The binder covers a largely hydrophobic surface of 2-phosphoglycerate kinase from Candidatus Daviesbacteria, formed by several helices, a strand and nearby loops.

Target: MVYLIGGSIRIGKSNLAHKILQKKQISVISTDVIIGLLKDYVKKDFNDPRPNFIQKAENFYPYLKEFIRINLVLGMKDFVYEGDIILPEQVTLLAKEYKIKSCFLGFSHINLALLKEHIGNHQWLDELLEDELNKLPERIMDTSKFIEDECKKYHLKYFDLSTDYNREHELAYKYLLGE

Starting binder: MDLKEKVKKFIAQVDALAKNAKKLENFDELKKEAVKSYEELMKETKDDPSLFQKVSQILAAAAFRLVIKILN

The binder's third helix makes most of the contacts, running from target L21 and S27 to target Y63, F67 and I70. Its second helix meets target V73 through M76. Every structure and outcome here is a computational prediction, not a measurement.

Mutations are always in the binder. Each mutant is built on and compared with the working design, the best so far.

## Mutant 1

Binder P49 grazes target L21, Q22 and Q25, Q53 hydrogen-bonds to target H18 and touches L21, and I68 rests on target Y41 and V42. With P49E, Q53E and I68V, would predicted binding suffer?

Result: Yes, severely. The mutant cannot be placed reliably on the target. Two new negative charges and a shorter hydrophobic side chain arrive together, so none can be singled out.

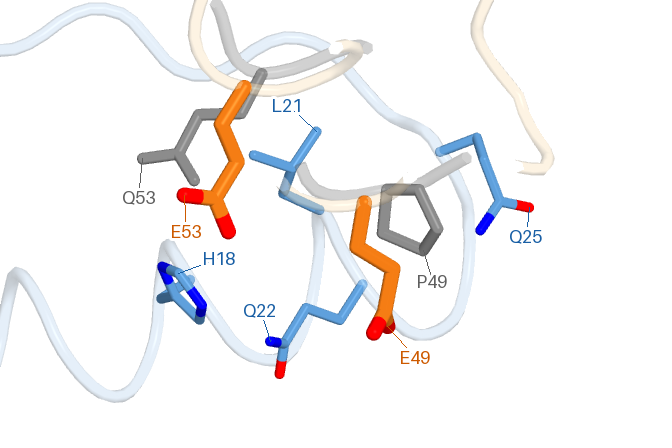
Q53E and P49E near target H18, L21, Q22 and Q25, with old side chains gray, new ones orange and target residues blue. The close-ups each come from a single predicted structure, whose polar contacts are dashed; the text goes by what most predictions agree on, which may be fewer bonds.

## Mutant 2

Does P49G alone, removing the ring that grazes target L21, Q22 and Q25, give better predicted affinity?

Result: No, far poorer, with no dependable binding position. Glycine may loosen the start of the third helix, but such light contacts do not explain the loss.

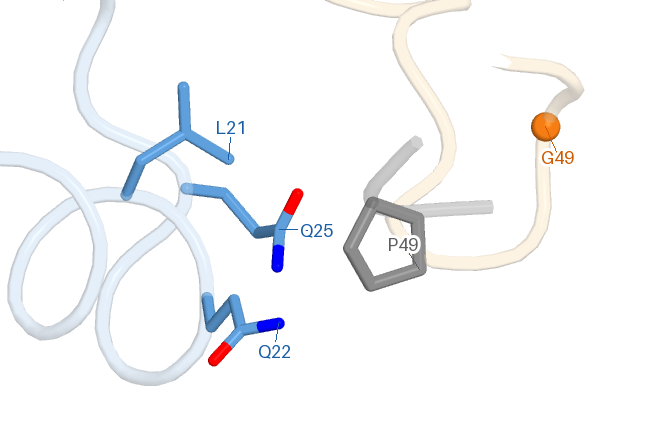
P49G, overlaid on the earlier design's pose, near target L21, Q22 and Q25.

## Mutant 3

Binder K31, in the second helix, lies against target V73. Would you expect K31W to help engagement?

Result: No, it should hinder it greatly. The model finds no convincing placement. A rigid, bulky ring may fit poorly where a flexible, charged chain lay.

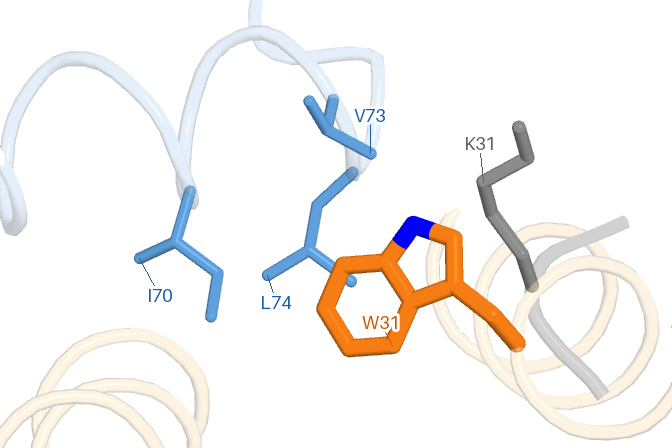
K31W beside target I70, V73 and L74.

## Mutant 4

Binder K46 brushes target Q25, Q53 hydrogen-bonds to target H18, and Q57 skims target V28 and I29. Which is predicted to bind more strongly, the working design or K46S with Q53W and Q57Y?

Result: The working design, by far. The mutant's position is uncertain. Two aromatic rings might crowd the target's strand, though neither is tested alone.

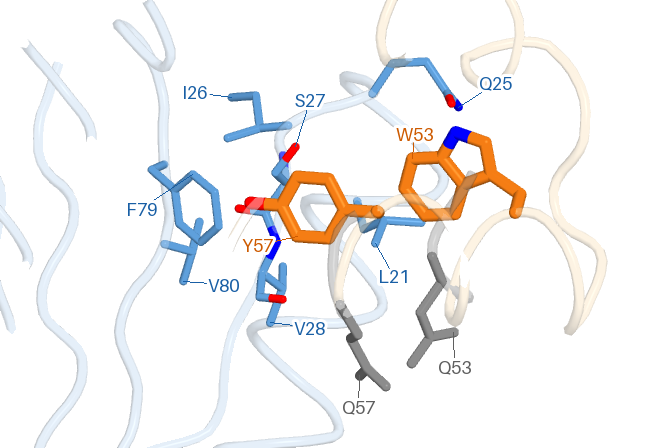
Q53W and Q57Y, overlaid on the earlier design's pose, near target L21, Q25 through V28, and F79.

## Mutant 5

If K31R replaced the lysine against target V73, would predicted binding suffer?

Result: No, it would improve, and this becomes the working design. R31 still touches V73, so the contacts leave the gain unexplained. Unlike tryptophan, arginine keeps a flexible, positive chain, and its broader tip may suit this spot.

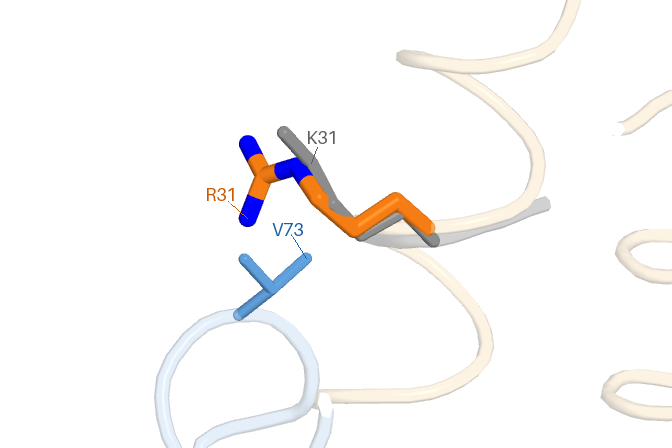
K31R beside target V73.

## Mutant 6

Binder S50 has no steady contact, F52 rests on target L21, Q25 and S27, and F64 nestles among target I34, L37, L38, Y63 and F67. Do S50E, F52R and F64I give better predicted affinity?

Result: No, poorer. E50 grazes target Q22 and R52 hydrogen-bonds to the target's Q25 backbone, but I64 misses L38 and Y63. Binder V67 and N72 also lose Y63. An underfilled hydrophobic patch is a plausible cause, though not an isolated one.

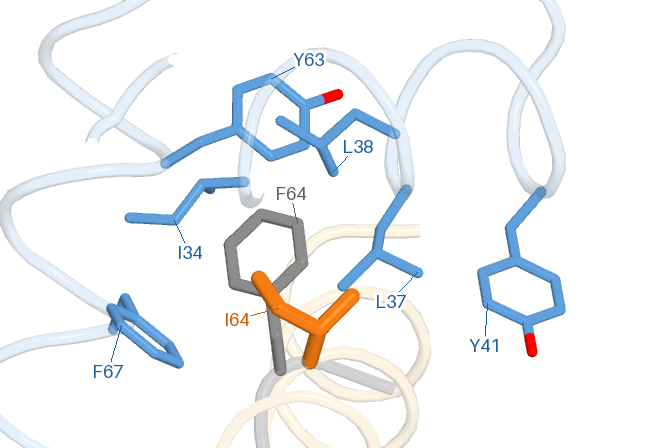
F64I among target I34, L37, L38, Y41, Y63 and F67.

## Mutant 7

Binder D47 and S50 have no steady contacts, while A63 only just reaches target F67, I70, N71, L74 and M76. Would you expect D47G, S50E and A63R to help engagement?

Result: Yes, they should, and all three enter the working design. R63 lies along target I70, N71, L74 and M76 and hydrogen-bonds to N71, plausibly filling space that alanine leaves empty. G47's backbone bonds to target Q25, while E50 stays free. Binder R31 also gains a hydrogen bond to the target's V73 backbone. The credit belongs to the set.

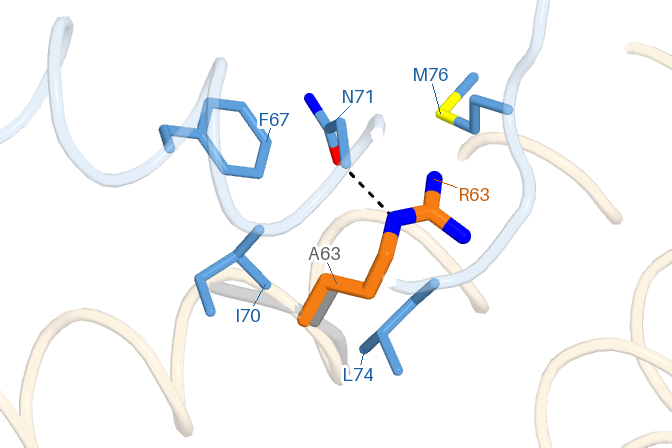
A63R beside target F67, I70, N71, L74 and M76.

## Mutant 8

Binder I68 now touches target L37, L38 and Y41. Rank I68L against the working design: which should bind more strongly?

Result: Neither; they look equivalent, and I68 stays. Leucine trades target L38 for Y63, and binder N72 loses its hydrogen bond to Y63. This position seems to tolerate a reshaped hydrophobic side chain of equal size.

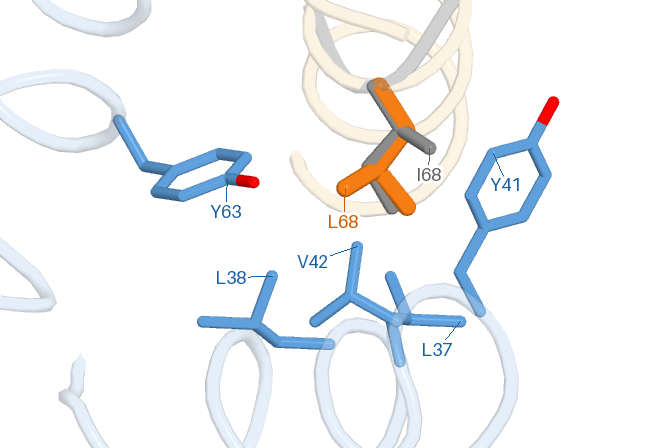
I68L near target L37, L38, Y41, V42 and Y63.

## Mutant 9

Binder P49 now brushes target L21 and Q22. If P49G were made in this background, would predicted binding suffer?

Result: No, it would hold steady, and P49 stays. G49 grazes target L21 and Q25, while binder G47 loses its bond to Q25. The same mutation was very costly in mutant 2, so the contacts gained since may make the design less dependent on proline.

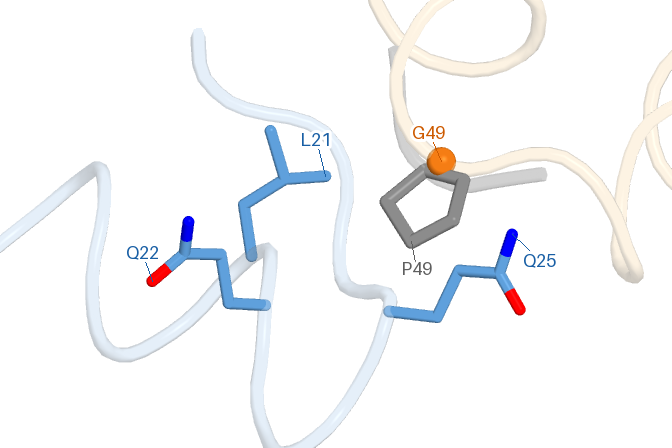
P49G near target L21, Q22 and Q25.

## Mutant 10

Binder F64 sits among target I34, L37, L38, Y63 and F67. Does F64Y give better predicted affinity?

Result: No, poorer. Tyrosine gains target V33 but loses L38 and Y63, as isoleucine did in mutant 6. Its hydroxyl may sit badly in this greasy patch and displace the ring. Phenylalanine's shape appears to fit best.

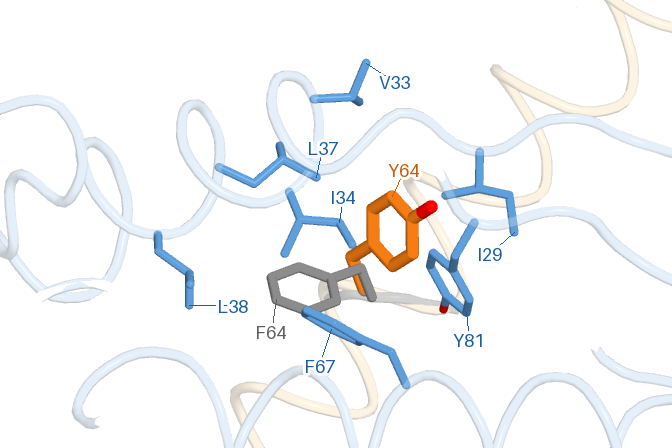
F64Y near target I29, V33, I34, L37, L38, F67 and Y81.

## Mutant 11

Binder P49 lightly touches target L21 and Q22, V55 has no steady contact, and S56 hydrogen-bonds to target S27. Would you expect P49G, V55A and S56N to help engagement?

Result: No, they should hinder it. N56 keeps the bond and leans on S27, while G49 and A55 make no steady contact. The contacts say little about why. Glycine and asparagine both favor helices weakly, which may unsettle this stretch.

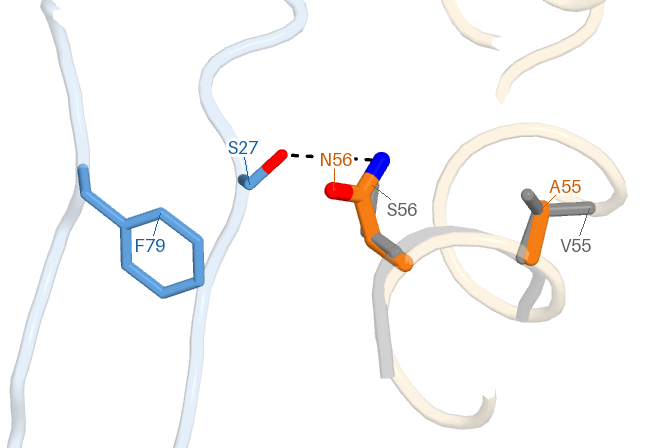
S56N and V55A near target S27 and F79.

## Mutant 12

Binder V67 fits against target Y63, E66, F67 and I70. Which should bind more strongly, V67Y or the working design?

Result: The working design, by a wide margin. Tyrosine retains only target E66, and binder R63 and I68 lose target I70 and L38, respectively. The ring is probably too large for the space valine fills.

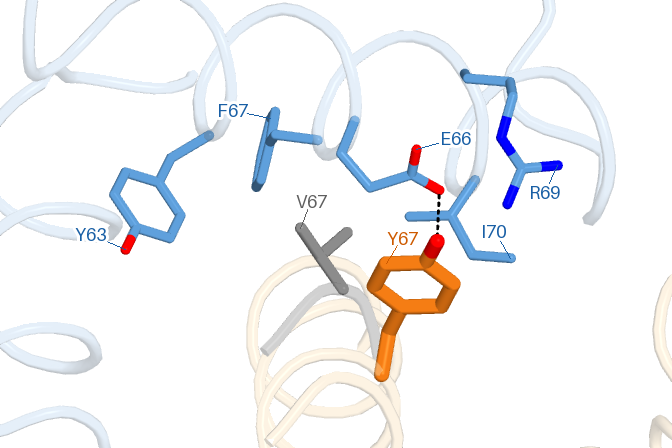
V67Y near target Y63, E66, F67, R69 and I70.

## Mutant 13

Binder Q53 now touches target L21 and V28 and hydrogen-bonds to the V28 backbone. Binder R65 meets target Y41, and L71 meets target Y63 and E66. With Q53E, R65A and L71H, would predicted binding suffer?

Result: Yes, badly, and no trustworthy complex emerges. Glutamate lacks glutamine's hydrogen-bond donor, alanine has little reach, and histidine is more polar than leucine. Any could contribute.

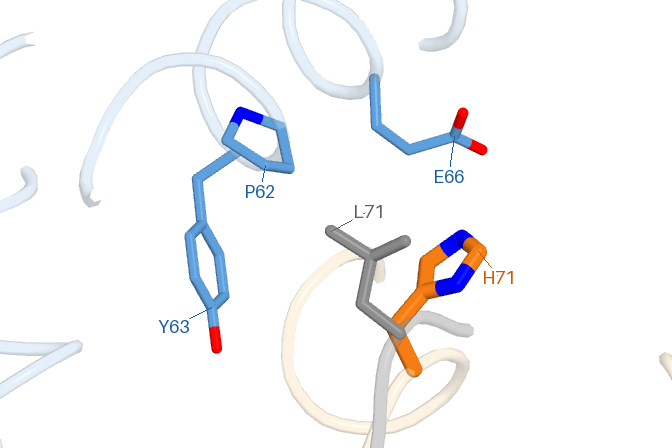
L71H, overlaid on the earlier design's pose, near target P62, Y63 and E66.

## Mutant 14

Binder K46 skims target Q25, Q53 bonds to the target's V28 backbone, and I68 touches target L37, L38 and Y41. Do K46L, Q53L and I68V give better predicted affinity?

Result: No, far poorer. L46 rests on target Q25 and L53 on target H18 and L21, but the V28 bond is gone, as is binder G47's bond to Q25. V68 keeps only Y41. The new greasy contacts apparently cannot offset these losses.

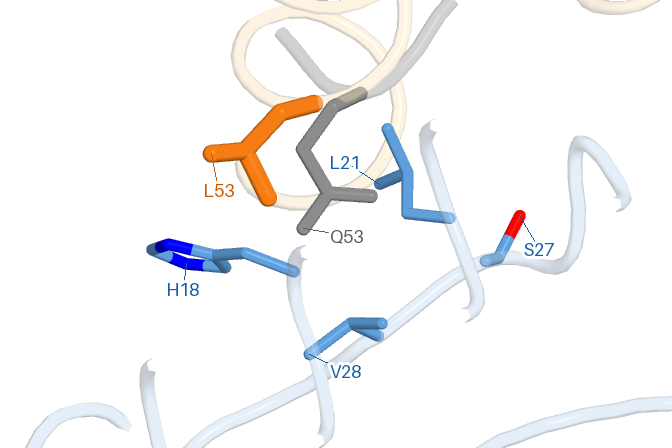
Q53L near target H18, L21, S27 and V28.

## Mutant 15

Binder Q53 holds target L21 and V28, A60 touches target I29, and L66 touches target I70. Would you expect Q53V, A60R and L66A to help engagement?

Result: No, they should hinder it greatly, leaving no credible binding position. Valine's side chain cannot hydrogen-bond, arginine may crowd I29, and alanine offers I70 less surface. Their effects cannot be separated.

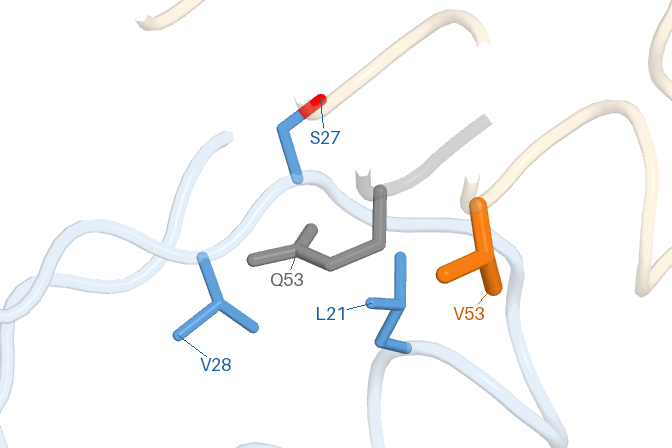
Q53V near target L21, S27 and V28.

## Mutant 16

Binder L24 has no steady contact, F52 lies on target L21, Q25, I26 and S27, and S56 hydrogen-bonds to target S27. Rank L24P with F52R and S56T against the working design: which should bind more strongly?

Result: The mutant appears stronger and becomes the working design. R52 hydrogen-bonds to the target's Q25 backbone. T56 keeps the S27 bond and adds close contact, while P24 stays off the interface. Binder I68 gains target V42, though R63 loses its bond to target N71. A better fit around Q25 and S27 may explain the gain, but no mutation is isolated, and F52R also appeared in the weaker mutant 6.

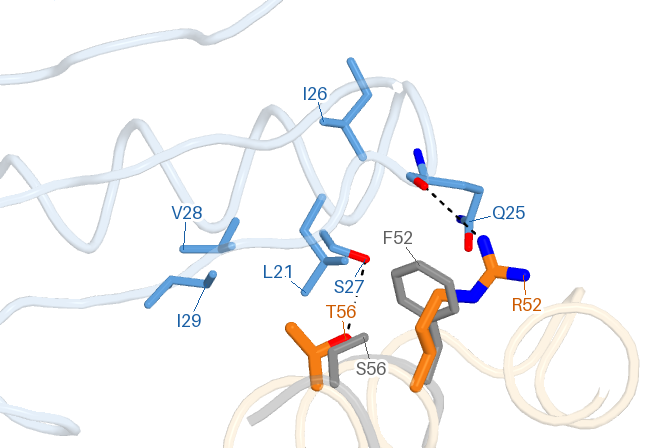
F52R and S56T near target L21 and Q25 through I29.

## What this target wants

Mutant 16 is the best design overall, predicted to bind far better than the start. It carries L24P, K31R, D47G, S50E, F52R, S56T and A63R.

Final binder: MDLKEKVKKFIAQVDALAKNAKKPENFDELRKEAVKSYEELMKETKGDPELRQKVTQILAAARFRLVIKILN

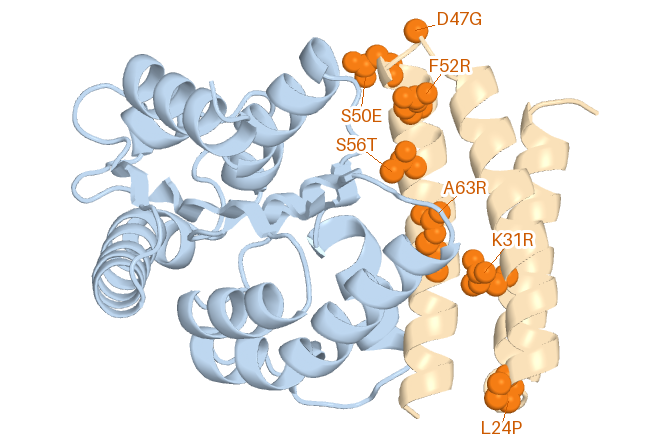
The final complex, with the target pale blue, the binder pale orange and side chains that differ from the start as orange spheres.

The predictions favor a closely fitted hydrophobic center on the binder: phenylalanine at 64 against target I34, L37, L38, Y63 and F67, a compact valine at 67, and isoleucine or leucine at 68. Binder L66, I70 and L71 extend this surface.

Beside target I70 through M76, they favor long, flexible arginines at binder 31 and 63, although only K31R is tested alone. Along target Q25 through V28, the favored design offers hydrogen bonds from R52, Q53 and T56. Every mutant that replaces Q53 fares far worse, though always with other mutations present.

The predictions argue against tryptophan at 31, tyrosine at 64 or 67, and, less certainly, shortening 64 or 68. Glycine at 49 brings no predicted gain, and its cost depends on the rest of the binder.